# Editing a minibinder against an alpha-L-fucosidase

The target was alpha-L-fucosidase from Bacteroides clarus, possibly a single domain of it.

Target sequence: MTAGQIVDNLIDIVSKNGNMMLNVGLRADGSLPETFRDELIKIGNWLKLNGEAIYDTRPFKVYGEGTFSINALVGKKKYADYMYTFTAKDIRFITKENTIYIFILDWPGNGKNIKIQNLNSKEIKNIKSVSFLASREKVRWKQDEDGLYITTPASLIGKYAYAFKVIMK

Starting binder, a 79-residue minibinder: MYKIRKGSSLIIFDNIGDGDYGPIRVHFDKDGKITKSEGSDNEKISYKVEQDKKKGELIVTIYDKDKKEPTKKVFKFVD

Structure prediction before any mutation:
Amino acid sequence: MTAGQIVDNLIDIVSKNGNMMLNVGLRADGSLPETFRDELIKIGNWLKLNGEAIYDTRPFKVYGEGTFSINALVGKKKYADYMYTFTAKDIRFITKENTIYIFILDWPGNGKNIKIQNLNSKEIKNIKSVSFLASREKVRWKQDEDGLYITTPASLIGKYAYAFKVIMK
Amino acid sequence: MYKIRKGSSLIIFDNIGDGDYGPIRVHFDKDGKITKSEGSDNEKISYKVEQDKKKGELIVTIYDKDKKEPTKKVFKFVD
Repeated sequence: MTAGQIVDNLIDIVSKNGNMMLNVGLRADGSLPETFRDELIKIGNWLKLNGEAIYDTRPFKVYGEGTFSINALVGKKKYADYMYTFTAKDIRFITKENTIYIFILDWPGNGKNIKIQNLNSKEIKNIKSVSFLASREKVRWKQDEDGLYITTPASLIGKYAYAFKVIMK
Repeated sequence: MYKIRKGSSLIIFDNIGDGDYGPIRVHFDKDGKITKSEGSDNEKISYKVEQDKKKGELIVTIYDKDKKEPTKKVFKFVD
């Protein structure tokens, strides 16, 4: 698994009230592959930008939007399916206090309008602000009965998966 | 020592990028009791999951056929 795949699986697991453990397999001579060490460093750097949305958090009432789920892989003898790449249509929700974090598991594009169906005005009231977590930049948004609509930033900051921070009053 | 919430789950991945088997998933109830354990071992690595109710701990033992000694990871149940 690459750093991006590990990050996406971490977000999927945390959104479903889970904890991830990575067991590192060593070579027969006891060495750690250099490419895997580099992937761990990349994950650590991602957590420096996005860890607020992972640590000390709880699931939302629904885990997300999209179709992929790792639950379908449990109990198989092989798990090559963990190499599946999430898309910008794969959305996960994670909460802390009066905050909802919206993770998009791939970049949908700069200045794009994205729709979050589960954060519509019937389900979520009194949104105070929406920002892009990595840059702390406030983003344009609106909400109606069909969803919360967010315009992505003009430039991409970060890698792998991208969080929008929704603060309620 | 690692911490784990009651009523949560633990998903264990191994041999990142080279694994031949699916993840191991363990589910806990609100009291920290194991309610379900899913997944499979492979020819190289196997897992044993135990709990110590008196200490409020989960113990994961990892058996690697290329190593003489197993590795133990201990998690403390919280909240």

No experiment backs the structures or binding outcomes below; all are predictions.

## Candidate 1: R25K

Put simply, R25K made the starting binder stick more tightly in the prediction. On the binder's fourth strand, Arg25 had hydrogen-bonded to target Asn71, whereas Lys25 lay against Val74, presumably using its hydrocarbon stem. Elsewhere, binder Tyr2 reached target Met21 and binder Arg5 bonded to Asn19 and Thr57, while binder residues 7 to 9 lost some hydrogen bonds. This candidate became the template, the best design so far.

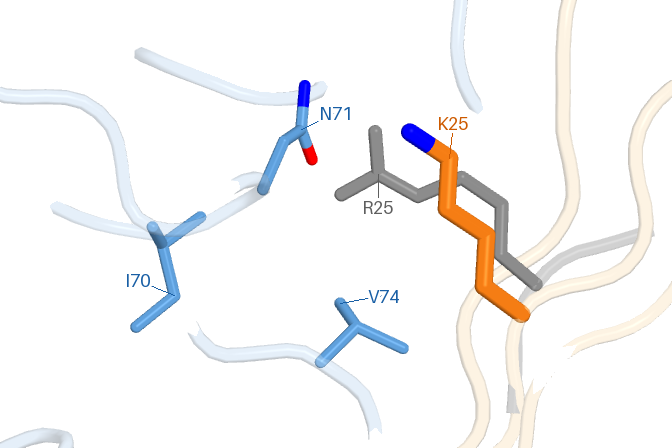
R25K near target Ile70, Asn71 and Val74, with the old side chain gray, the new one orange and the target's residues blue. Throughout, dashed lines are the polar contacts of just the one model drawn; the text goes by what most predictions agree on, which may be fewer bonds.

## Candidate 2: R5M

The predicted consequence of R5M was greatly weakened binding. Despite the like charge of target Arg58, binder loop residue Arg5 had rested against it and hydrogen-bonded to the Thr57 backbone. With methionine, no reliable binding arrangement emerged, perhaps because its side chain cannot donate that bond. Arg5 stayed.

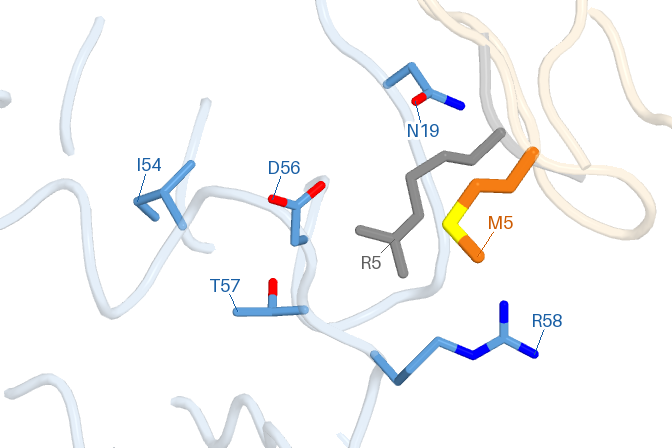
R5M beside target Asn19, Thr57 and Arg58.

## Candidate 3: N42E

With N42E, binding was likely to be poorer. Binder loop residue Asn42 had leaned on target Lys77. Glutamate might seem a natural partner for lysine, but Glu42 found no lasting contact. The binder's Tyr2 and Arg5 also lost the contacts gained in candidate 1, as some earlier hydrogen bonds returned. The edit was dropped.

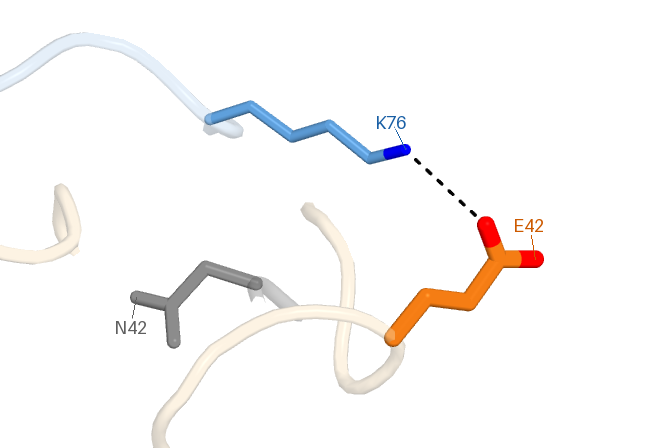
N42E near target Lys76, with the old binder laid onto the new pose.

## Candidate 4: F75W

The F75W variant's affinity was estimated to be far below the template's. Phe75, on the binder's eighth strand, had packed against target Met21, a good nonpolar match. The variant could not be placed on the target with confidence, so crowding by the larger ring is only a possible explanation. Phe75 was retained.

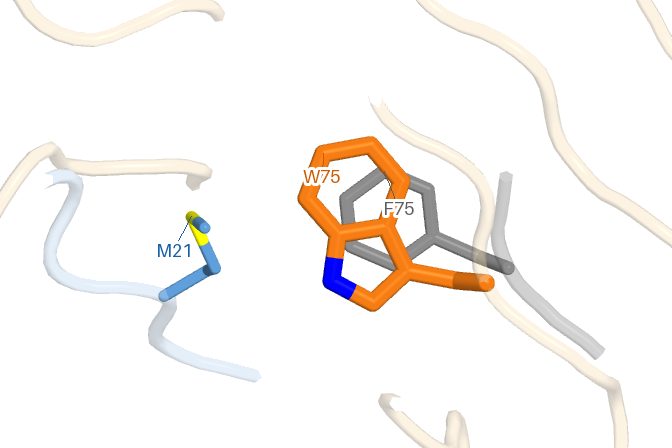
F75W beside target Met21, with the variant laid onto the earlier design's pose.

## Candidate 5: I4L

In short, I4L made the binder hold on more tightly in the model. On the binder's first strand, both isoleucine and leucine sat against target Asn19. Leucine branches farther from the backbone and may fit more comfortably, though the unchanged contacts do not explain the gain. Leu4 entered the template.

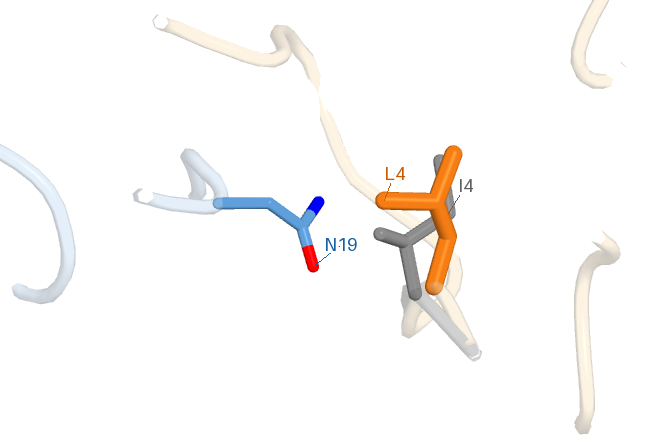
I4L next to target Asn19.

## Candidate 6: I16V

The computed consequence of I16V was roughly preserved binding. On the binder's second strand, Ile16 had touched target Ile6, Val24, Phe36 and Leu40 and paired its backbone with Met1. The smaller valine touched Leu22 and Phe36 and paired with Asn23 and Gly25, while binder Asn15 lost its contacts with Gly25 and Phe36. Gains and losses apparently balanced, and the template kept Ile16.

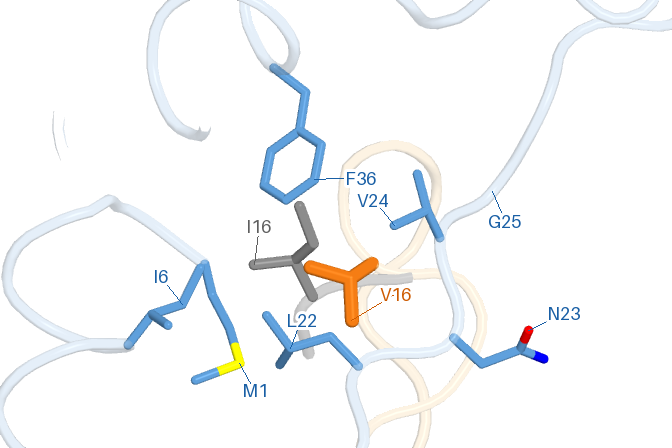
I16V among target Met1, Ile6, Leu22, Asn23, Val24, Gly25 and Phe36.

## Candidate 7: G39M

Once G39M was made, binding was expected to be better. Binder loop residue Gly39 had only grazed target Val74, and Met39 made no persistent contact. The binder even lost contacts from Phe13 to target Tyr79 and from Tyr21 to target Asn23. The interface thus offers no explanation, although replacing glycine may have stiffened the loop. Met39 was carried forward.

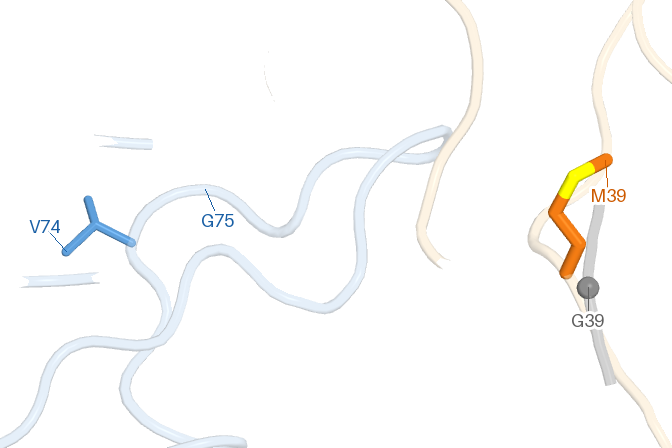
G39M near target Val74 and Gly75.

## Candidate 8: N15F

The N15F variant's estimated affinity was lower than the template's. On the binder's second strand, Asn15 had touched target Phe36 and hydrogen-bonded to the Gly25 backbone. Phenylalanine kept the backbone pairing with Asn23 and reached Ile6, Phe36, Glu39 and Leu40, but gave up the Gly25 bond. Its binder neighbors Asp14 and Ile16 also lost their bonds to Asn23, so in this setting the extra packing apparently did not cover the cost. The template was unchanged.

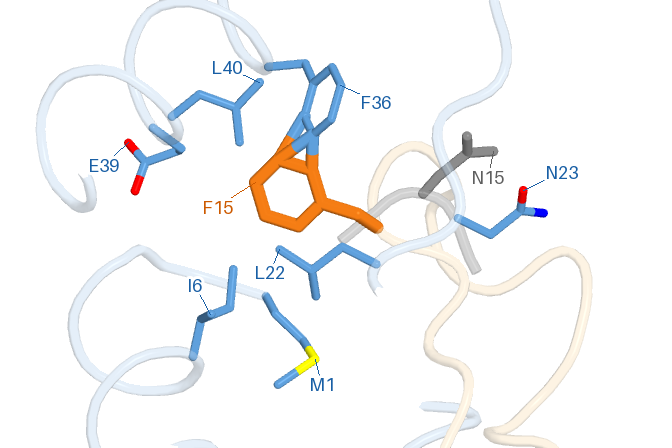
N15F among target Ile6, Asn23, Phe36, Glu39 and Leu40.

## Candidate 9: I11T

Put simply, I11T loosened the binder's predicted grip. Ile11, on the binder's second strand, had packed against target Ile13 and paired its backbone with Asn19 and Met21. Threonine kept all of this, but its polar hydroxyl probably made it a poorer partner for a hydrophobic side chain. Ile11 remained.

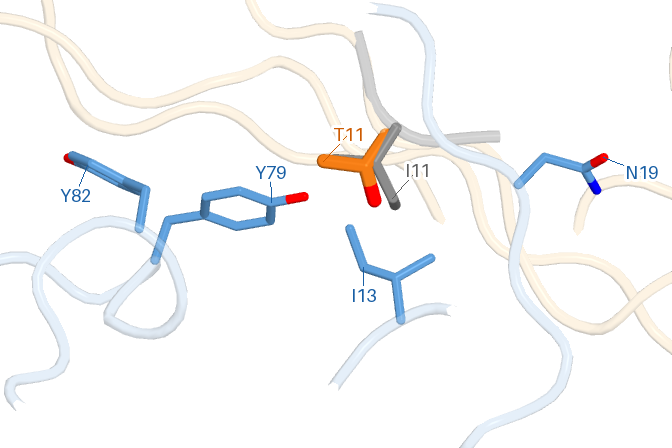
I11T near target Ile13, Asn19, Tyr79 and Tyr82.

## Candidate 10: D14S

The modelled consequence of D14S was weakened binding. Asp14, on the same binder strand, had hydrogen-bonded to target Asn23, which the shorter serine only brushed. Binder Ile16 and Lys73 lost their contacts with Asn23 too, suggesting that this stretch of the interface had loosened. The edit was set aside.

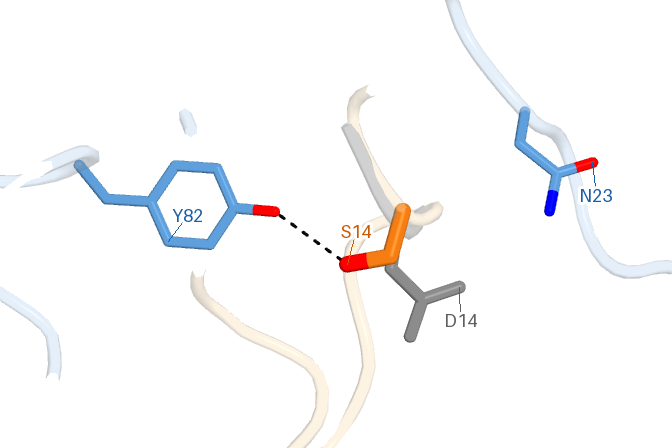
D14S near target Asn23 and Tyr82.

## Candidate 11: S40G

With S40G in place, binding was likely to be poorer. Binder loop residue Ser40 had skimmed target Lys78, and glycine skimmed Gly75 and Lys76 instead. Such faint contacts explain little; added loop flexibility is one possible cause. Ser40 was kept.

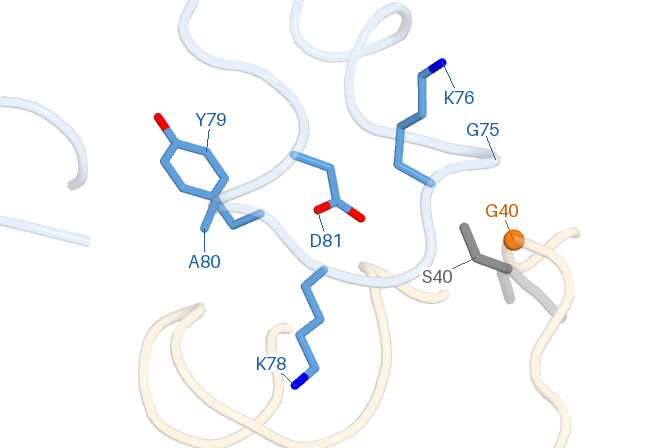
S40G near target Gly75, Lys76 and Lys78.

## Candidate 12: I11Y

The I11Y variant's affinity was estimated to fall below the template's. Like isoleucine, tyrosine touched target Ile13 and preserved the backbone pairing with Asn19 and Met21, but farther along the strand binder Ile16 lost its pairing with Asn23. Together with I11T, this suggested a site suited to a medium-sized, wholly nonpolar side chain. Ile11 again stayed.

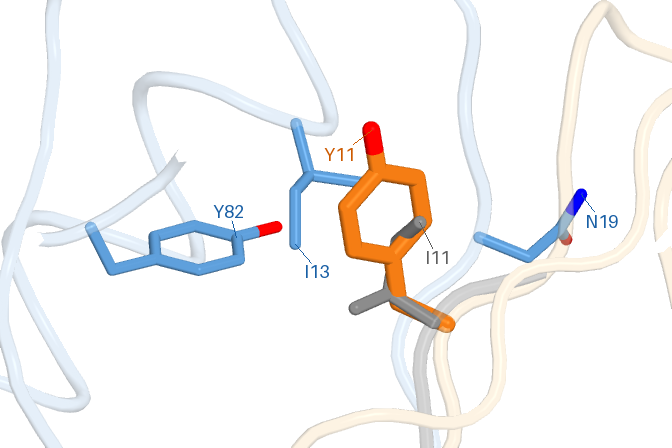
I11Y near target Ile13, Asn19 and Tyr82.

## Candidate 13: S9D

In plain terms, S9D made the binder stick far less tightly in the prediction. At the start of the binder's second strand, aspartate kept serine's backbone bonds to target Asn19, but binder Ser8 lost its backbone pairing with Asn17. That loss seems small for so large a drop; a charge pressed close to the target may also have been costly. The template kept Ser9.

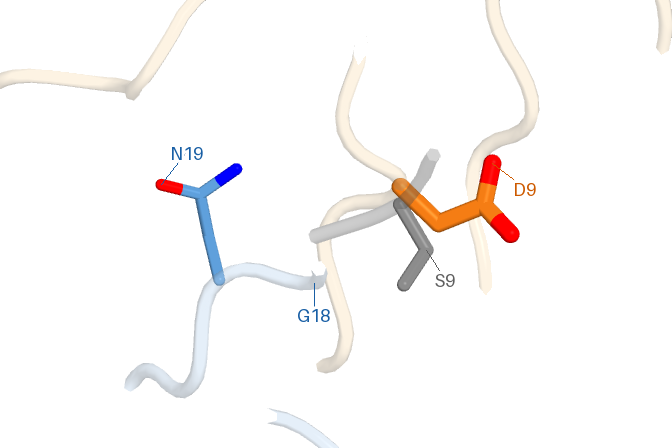
S9D beside target Gly18 and Asn19.

## Candidate 14: I16P

The expected consequence of I16P was weakened binding. In the current template, binder Ile16 touched target Ile6, Phe36 and Glu39 and paired its backbone with Asn23. Proline touched Met1 and Phe36 and paired with Met1 instead. Unlike valine, proline has no backbone NH, which may explain the lost Asn23 pairing. Binder Lys73 also left Asn23, and a new salt bridge from binder Asp79 to target Arg58 evidently did not compensate. The edit was discarded.

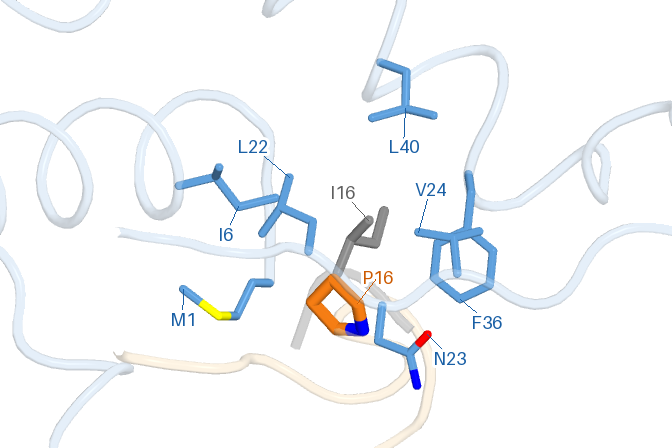
I16P among target Met1, Ile6, Asn23 and Phe36.

## Candidate 15: D14S and N15F

When D14S and N15F were made together, binding was predicted to be better. The binder shifted on the target, and Ser14 now hydrogen-bonded to target Asn23, as Asp14 had. Phe15 nestled against Met1, Ile6, Leu22 and Phe36, with its backbone paired to both Asn23 and Gly25. Binder Asp20 gained a bond to the Met1 backbone, while binder Ile16 gave up Ile6, Phe36 and Asn23.

Each edit alone had lowered predicted binding in this same template, so the gain belonged to the pair. Plausibly, the smaller serine let the strand settle where the ring could take over the hydrophobic patch. Both edits were kept.

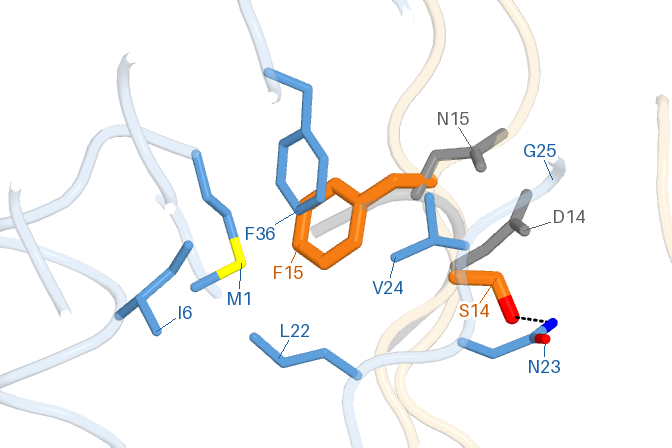
D14S and N15F among target Met1, Ile6, Leu22, Asn23, Gly25 and Phe36.

## What the target wants from a binder

The best design was candidate 15, carrying I4L, D14S, N15F, R25K and G39M. Its interface was modelled confidently, and its predicted binding was far better than the starting binder's.

Final sequence: MYKLRKGSSLIIFSFIGDGDYGPIKVHFDKDGKITKSEMSDNEKISYKVEQDKKKGELIVTIYDKDKKEPTKKVFKFVD

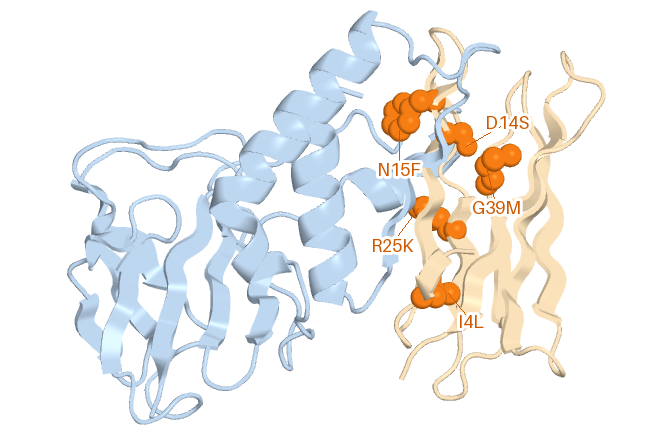
The whole final complex, with the target pale blue, the binder pale orange and the side chains that differ from the start as orange spheres.

The predictions favor a binder whose residues 8 to 15 pair, backbone to backbone, along target Asn17 to Gly25. That stretch should offer hydrophobic side chains: Ile11 for target Ile13, Phe13 for the patch around Ile13, Met20 and Leu22, and Phe15 for Ile6, Leu22 and Phe36, provided small, polar Ser14 accompanies it. Target Met21 is covered by binder Tyr2, Ile12, Lys73 and Phe75, and target Asn19 by Leu4 and Leu10. At the margins, the predictions favor a hydrogen-bond donor like Arg5 for the target's Thr57 backbone, along with Lys25 and Met39, although neither of these made a steady contact in the final complex.

The binder edits most strongly disfavored were methionine at 5, aspartate at 9 and tryptophan at 75. The predictions also argue against threonine or tyrosine at 11, proline at 16, glycine at 40, glutamate at 42, and either D14S or N15F without its partner.